Designing a nanobody against a RelE/ParE family toxin

The target is a RelE/ParE family toxin from a type II toxin-antitoxin system of Selenomonas. Its binding site is a mostly helical surface where hydrophobic side chains lie among charged ones. All structures and binding effects described here are computed predictions, and none is an experimental measurement.

Target sequence: MRYRLIVPAYVEAQIDACIAYIVQTLHNPDAARSVLDELVETYERLSCLPEAAPLCRDAYLRAKNYRIITLPHHHYLLIYRMEERIVYVVGFFHMRENYRDKL

Starting nanobody: QVQLVESGGGSVQAGGSLRLSCAASGVFSSAYFIGWFRQAPGKQREFVAAIFKIVDNSYYADSVKGRFTITRDNAKNTMYLQMDSLKPEDTAVYYCNAYKGPSGSLGGDYWGQGTQVTVSS

Computed backbone of the complex, before any changes:
Amino acid sequence: MRYRLIVPAYVEAQIDACIAYIVQTLHNPDAARSVLDELVETYERLSCLPEAAPLCRDAYLRAKNYRIITLPHHHYLLIYRMEERIVYVVGFFHMRENYRDKL
Amino acid sequence: QVQLVESGGGSVQAGGSLRLSCAASGVFSSAYFIGWFRQAPGKQREFVAAIFKIVDNSYYADSVKGRFTITRDNAKNTMYLQMDSLKPEDTAVYYCNAYKGPSGSLGGDYWGQGTQVTVSS
């Protein structure tokens, strides 16, 4: 039984900004492609078993029932919540960002 | 199902040129990434050149910069790789790739069957 995954346009814009940075500023198209591959893999995991990832440690985010999942080989993460059989992605961030203040 | 069809491979002497083409039905205009990879015998597949939709610009592996040019023609759903100043180390099977990227509905990763490029001394 699969969950429906919703990625809002503003989250897609966060991803686009990250990819553009890696490609344009870091001059590393291989890494950019790798981040995209891992993101698709992470979306598949969230569609199948979104309960496996932990709630955020931050008390504010945890009170919203926000969960956190990291990409396997890159310093990026998704924050999401679950409603019934829907996974709603609420942000895509670098691990070093102060994402609490942006949510 | 989407198929990518490469053409334009062949044998050429060092210093020569080849132009590879990759045709596909309707995938290039919507793809997040379109590009070329190559694999020489006994080696891992390596990145050659790509266009990322979000920046609409071309990117190249260091080994081919200044010699290879990737372009696309969205009206014809065709991607090209112009290869100039070819070297024996460019000998490989060349694969075209279109990657629809991540979306709320899962994206697709499409590969051609490959075309042989052989560069002799």

Numbering runs sequentially along each chain and follows no antibody scheme. At the start, the binder's CDR1 loop meets target D16, I19, R33 and L36, CDR2 covers a patch from D16 to A32, and CDR3 extends from R33 to Y43. Each round makes substitutions in the parent, the best binder design so far.

Problem 1. What follows from I to S at position 54 in CDR2, with S to W at position 103 and D to Q at position 109 in CDR3?

Solution. Predicted affinity falls sharply, and no reliable pose emerges. In the parent, I54 rests against target D16, I19 and A20, S103 grazes E12 and Y43, and D109 forms a salt bridge with R33. Lost packing, added bulk or the missing charge could each contribute.

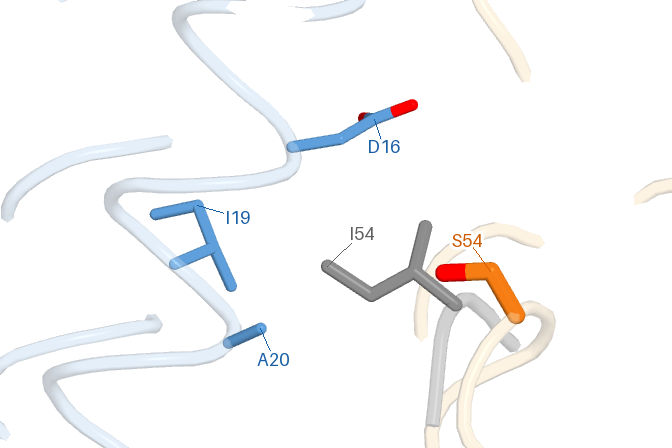
I to S at position 54 is overlaid on the parent's pose, with the old side chain gray, the new one orange and target D16, I19 and A20 blue. Each close-up shows one of several predicted models, with close polar atoms joined by dashes; only those that persist from model to model count as bonds in the text.

Problem 2. How does the binder fare with I to M at position 54 and V to R at position 55 in CDR2, plus L to N at position 106 in CDR3?

Solution. The calculation strongly disfavors it and cannot place it confidently. The parent's I54 and V55 cover the target helix around A20, while L106 leans on target Y43. Charged arginine and polar asparagine may be poor replacements for that nonpolar packing, although no substitution is tested alone.

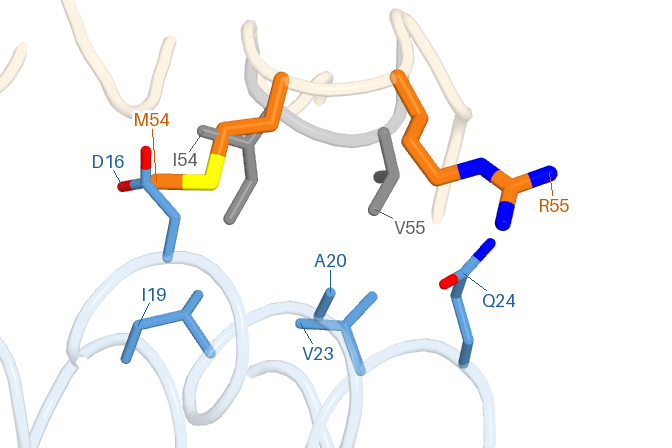
V to R at position 55 and I to M at position 54 are overlaid on the parent's pose beside target D16, I19, A20, V23 and Q24.

Problem 3. What does F to K at position 52, in CDR2, do?

Solution. Computed binding goes far down, leaving no dependable pose. The parent's F52 ring sits on target I19, V23, P29 and A32. This nonpolar patch offers no partner for a charge, which probably makes lysine costly to bury.

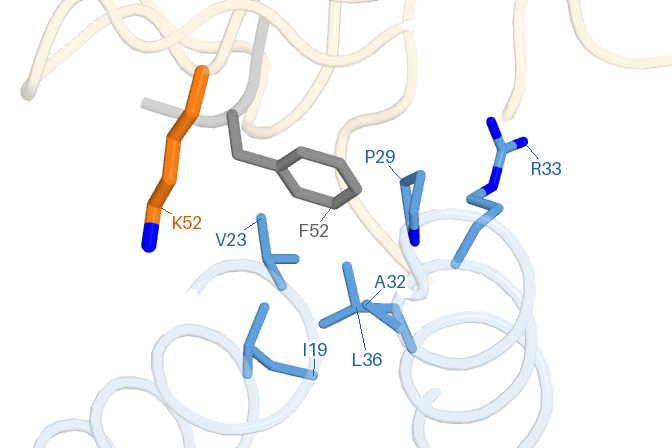
F to K at position 52 is overlaid on the parent's pose among target I19, V23, P29 and A32.

Problem 4. What is the effect of S to A at position 103, in CDR3?

Solution. It is predicted to be very harmful, and the pose becomes uncertain. The substitution removes only a hydroxyl from a residue that just brushes target E12 and Y43, so the contacts do not explain the loss.

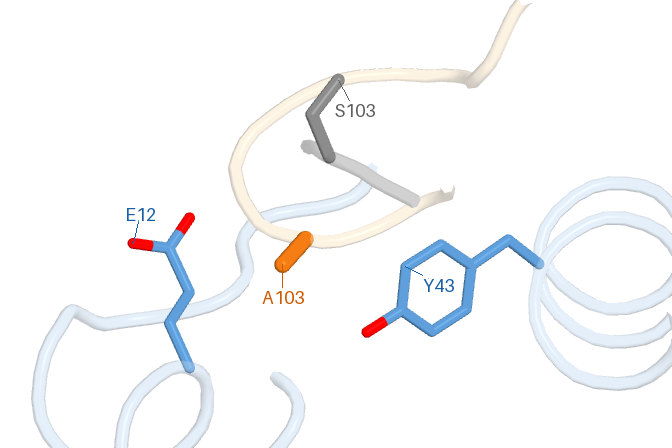
S to A at position 103 appears near target E12 and Y43.

Problem 5. How does Y to V at position 32, in CDR1, compare with the parent?

Solution. The variant is a much poorer predicted binder, with no trustworthy placement. Binder Y32 hydrogen bonds to target D16 and lies against D16, I19 and L36. Valine lacks the hydroxyl and is probably too short to span this surface.

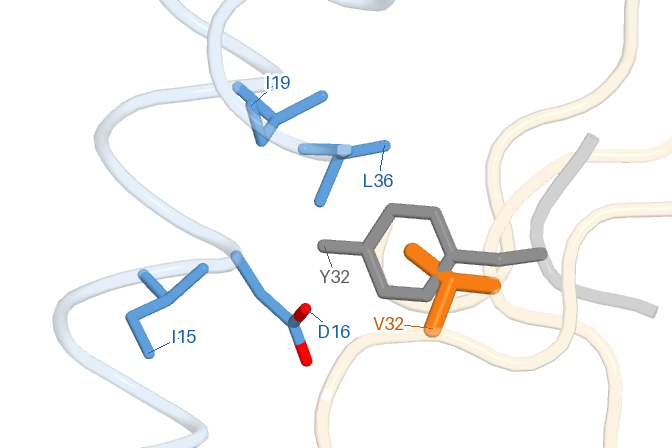
Y to V at position 32 is shown with target I15, D16, I19 and L36.

Problem 6. What happens with G to M at position 101, in CDR3?

Solution. Predicted affinity falls, and the binding geometry is unresolved. The parent's G101 makes only glancing contact with target V40. Glycine takes little room and permits unusual backbone angles, so methionine may crowd or reshape the loop.

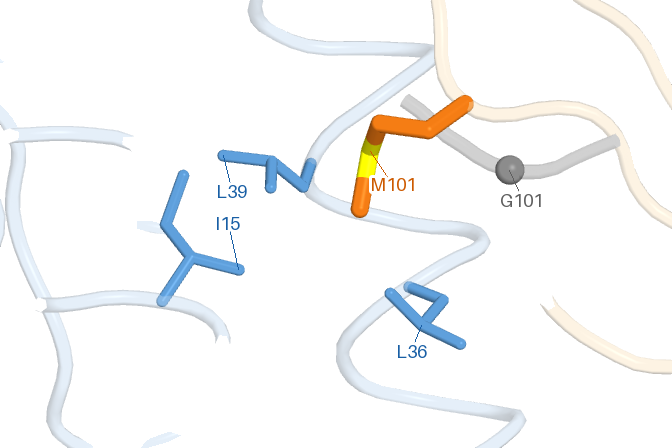
G to M at position 101 is drawn with target I15, L36 and L39.

Problem 7. What comes of F to L at position 52 and Y to V at position 59 in CDR2, with N to Q at position 97 in CDR3?

Solution. Computed binding drops steeply, without a convincing pose. The parent's F52 and Y59 both cover target V23 and P29, and N97 hydrogen bonds to target R33. Smaller side chains may leave the patch underfilled, while the longer glutamine may misplace its amide. These effects cannot be separated here.

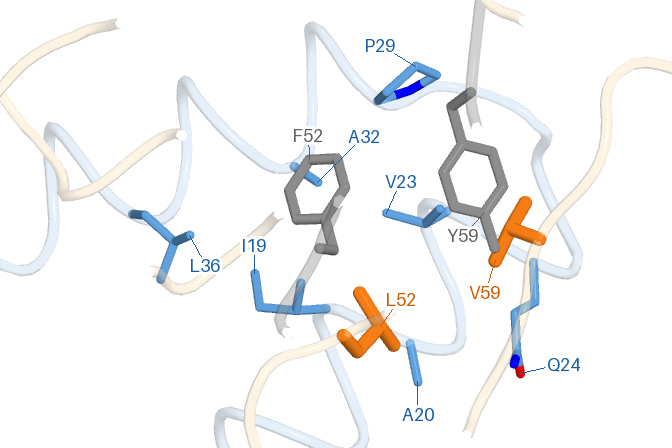
F to L at position 52 and Y to V at position 59 appear by target I19, V23, P29 and A32.

Problem 8. How do V to L at position 55 and Y to M at position 59 in CDR2 combine with Y to E at position 99 in CDR3?

Solution. They are heavily disfavored by the calculation, which finds no secure pose. In the parent, V55 touches target A20 and Q24, Y59 meets V23 and P29, and Y99 lies on R33 and L36. Glutamate replaces a ring with negative charge near target D37, a plausible but unisolated cause.

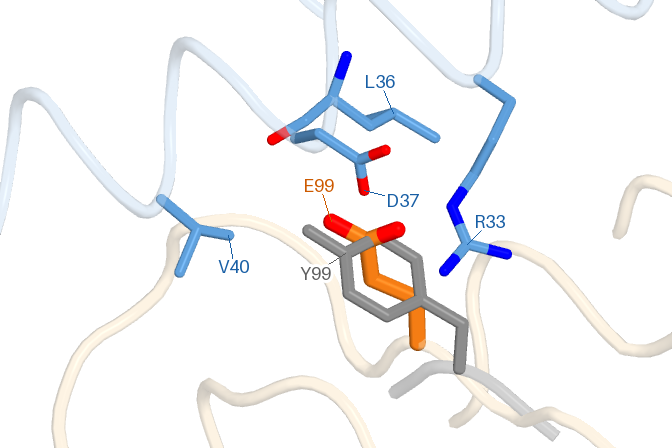
Y to E at position 99 is shown beside target R33, L36, D37 and V40.

Problem 9. What results from Y to D at position 32, in CDR1?

Solution. Predicted affinity plunges, and the binder cannot be placed reliably. Aspartate cannot reproduce the ring's packing on target I19 and L36, and target D16 may repel it. Since neutral valine also fares badly, losing the large ring is the likelier shared cause.

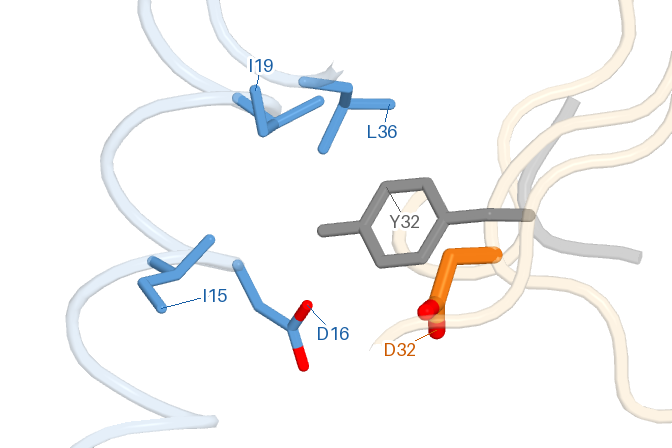
Y to D at position 32 is drawn near target I15, D16, I19 and L36.

Problem 10. What does Y to F at position 99, in CDR3, do?

Solution. Computed binding goes up, and F99 joins the parent. The tyrosine's hydrogen bond to the backbone of target L36 disappears, but the ring keeps its contacts with R33 and L36 and adds V40. Nonpolar packing apparently matters more here than the hydroxyl.

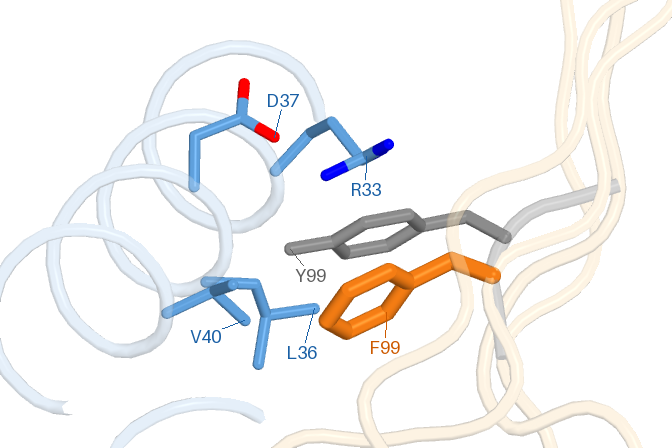
Y to F at position 99 is shown beside target R33, L36, D37 and V40.

Problem 11. What follows from Y to L at position 32 and F to G at position 33 in CDR1, with Y to P at position 59 in CDR2?

Solution. The set is predicted to be severely harmful and yields no credible pose. It removes binder rings from target I19 and L36 (Y32), R33 (F33), and V23 and P29 (Y59). Glycine and proline may also disturb the backbone, so the blame cannot be assigned.

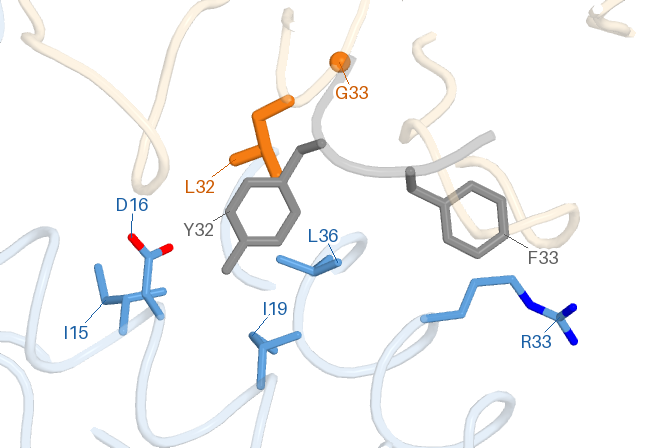
Y to L at position 32 and F to G at position 33 appear with target D16, I19, R33 and L36.

Problem 12. How does the binder fare with Y to V at position 32, F to I at position 52 and G to E at position 104, one in each CDR?

Solution. It is a far poorer predicted binder, of uncertain pose. Binder Y32 and F52 both lose rings that meet target I19, and G104, which skims target L5, V7 and Y43, gains a charge. Round 5 suggests that valine alone could account for this.

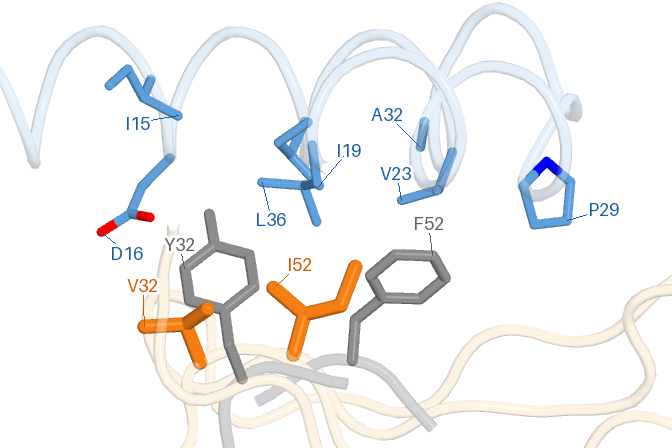
F to I at position 52 and Y to V at position 32 are drawn with target D16, I19, V23, P29 and L36.

Problem 13. What is the effect of N to G at position 57, in CDR2?

Solution. Predicted affinity rises, and G57 is carried forward. Neither residue touches the target consistently, so contacts give no explanation. Glycine may let CDR2 adopt its bound shape more easily.

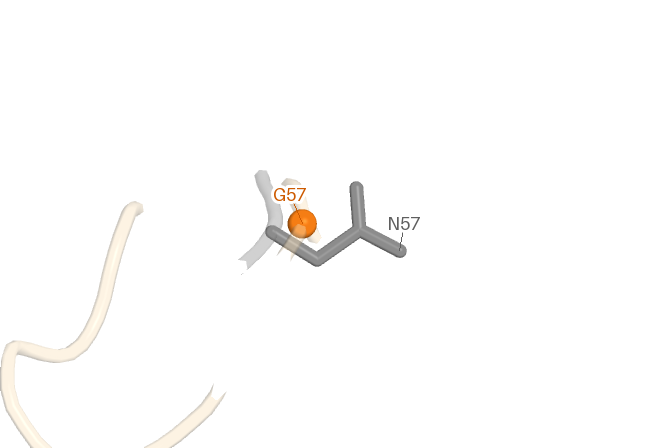
N to G at position 57 is shown, with no target residue close enough to draw.

Problem 14. What comes of I to A at position 54 in CDR2, with G to L at position 107 and D to K at position 109 in CDR3?

Solution. The calculation favors the combination, and all three enter the parent. Binder D109 pairs with target R33 but sits near the like charge of D37. K109 instead forms salt bridges with target D37 and E41 and lies against V40. L107 reaches target Y43 and E44, where glycine has no lasting contact, while A54 keeps D16 and I19 but gives up A20.

The pose also shifts. Binder Y32 moves its hydrogen bond from target D16 to E12 and gains contact with L39, while framework F47 leaves target P29. Better charge matching and added packing are plausible reasons for the gain, but no single substitution can take the credit.

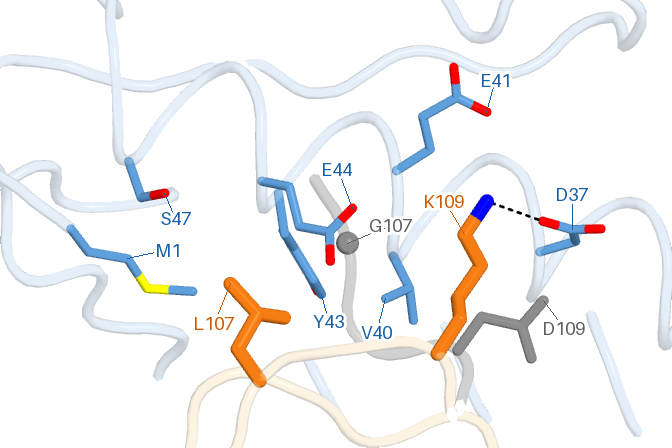
D to K at position 109 and G to L at position 107 appear near target D37, V40, E41, Y43 and E44, with the old binder overlaid on the new pose.

Problem 15. What results from A to R at position 54 and Y to W at position 59 in CDR2, with L to E at position 107 in CDR3?

Solution. Computed binding goes down sharply. Binder R54 gains a salt bridge with target D16 but loses I19, and W59 extends from target V23 to Q24 and P29. E107 loses leucine's hold on target Y43 and E44, perhaps through repulsion by E44. The pose shifts, returning binder Y32 from target E12 to D16. The added contacts apparently fail to offset these combined changes.

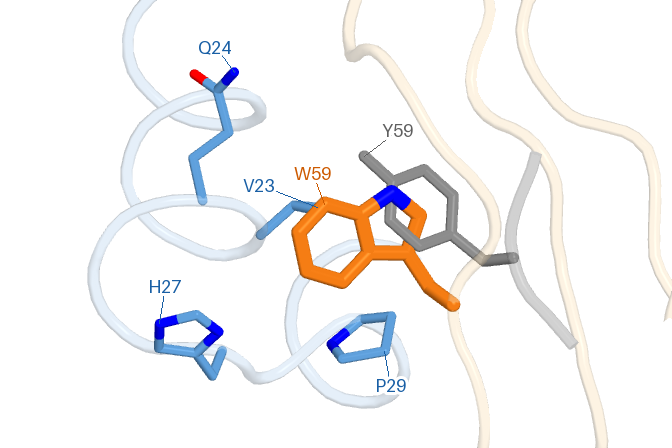
Y to W at position 59 is drawn with target V23, Q24, H27 and P29.

Problem 16. What happens with G to L at position 101, in CDR3?

Solution. Predicted affinity falls a long way. The parent's G101 only grazes target Y43, whereas leucine presses on E12. Binder Y32 loses its hydrogen bond to E12 and its packing on E12 and V40, although F52, Y59 and L107 gain contacts. As with methionine, a bulky side chain here seems to disrupt its surroundings.

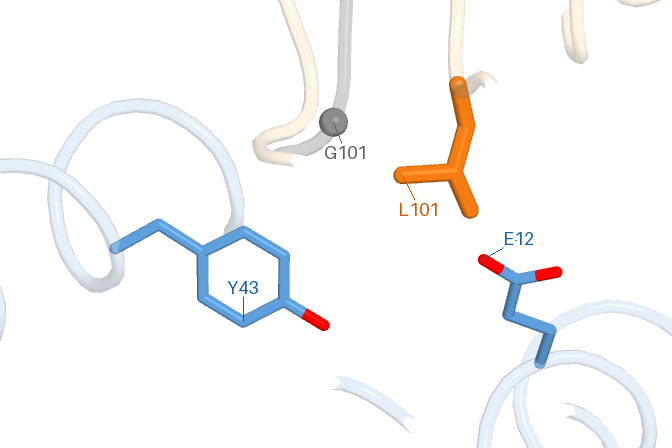
G to L at position 101 is shown with target E12 and Y43.

The best design comes from round 14 and is a far better predicted binder than the start, with a confidently modelled interface. It carries A54, G57, F99, L107 and K109.

Final nanobody: QVQLVESGGGSVQAGGSLRLSCAASGVFSSAYFIGWFRQAPGKQREFVAAIFKAVDGSYYADSVKGRFTITRDNAKNTMYLQMDSLKPEDTAVYYCNAFKGPSGSLLGKYWGQGTQVTVSS

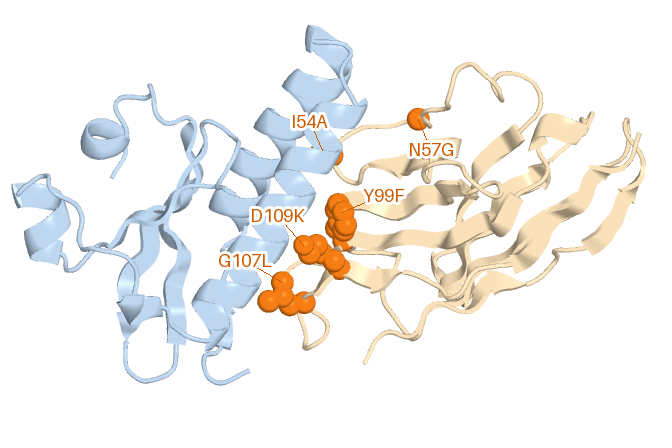
The whole final complex shows the target in pale blue and the binder in pale orange, with side chains that differ from the start as orange spheres.

Against this target, the predictions favor an aromatic core on the hydrophobic helical surface. Binder Y32 spans target L36, L39 and V40 and hydrogen bonds to E12 and Y43. F52 covers target V23, P29 and A32, and phenylalanine is preferred to tyrosine at binder position 99, over R33 and L36. Binder F33 and N97 also engage R33, while V55 and Y59 meet V23, though none of these is tested alone.

At the edges, the predictions favor small A54, nonpolar L107 and positive K109 as a set, with the lysine facing target D37 and E41. Binder K53 similarly pairs with target D16. They also favor glycine at binder positions 57 and 101 and serine at 103. They argue against shrinking Y32, charging position 52 or adding bulk at 101 and, less certainly, against acidic side chains at 99 or 107, beside the target's own acidic residues.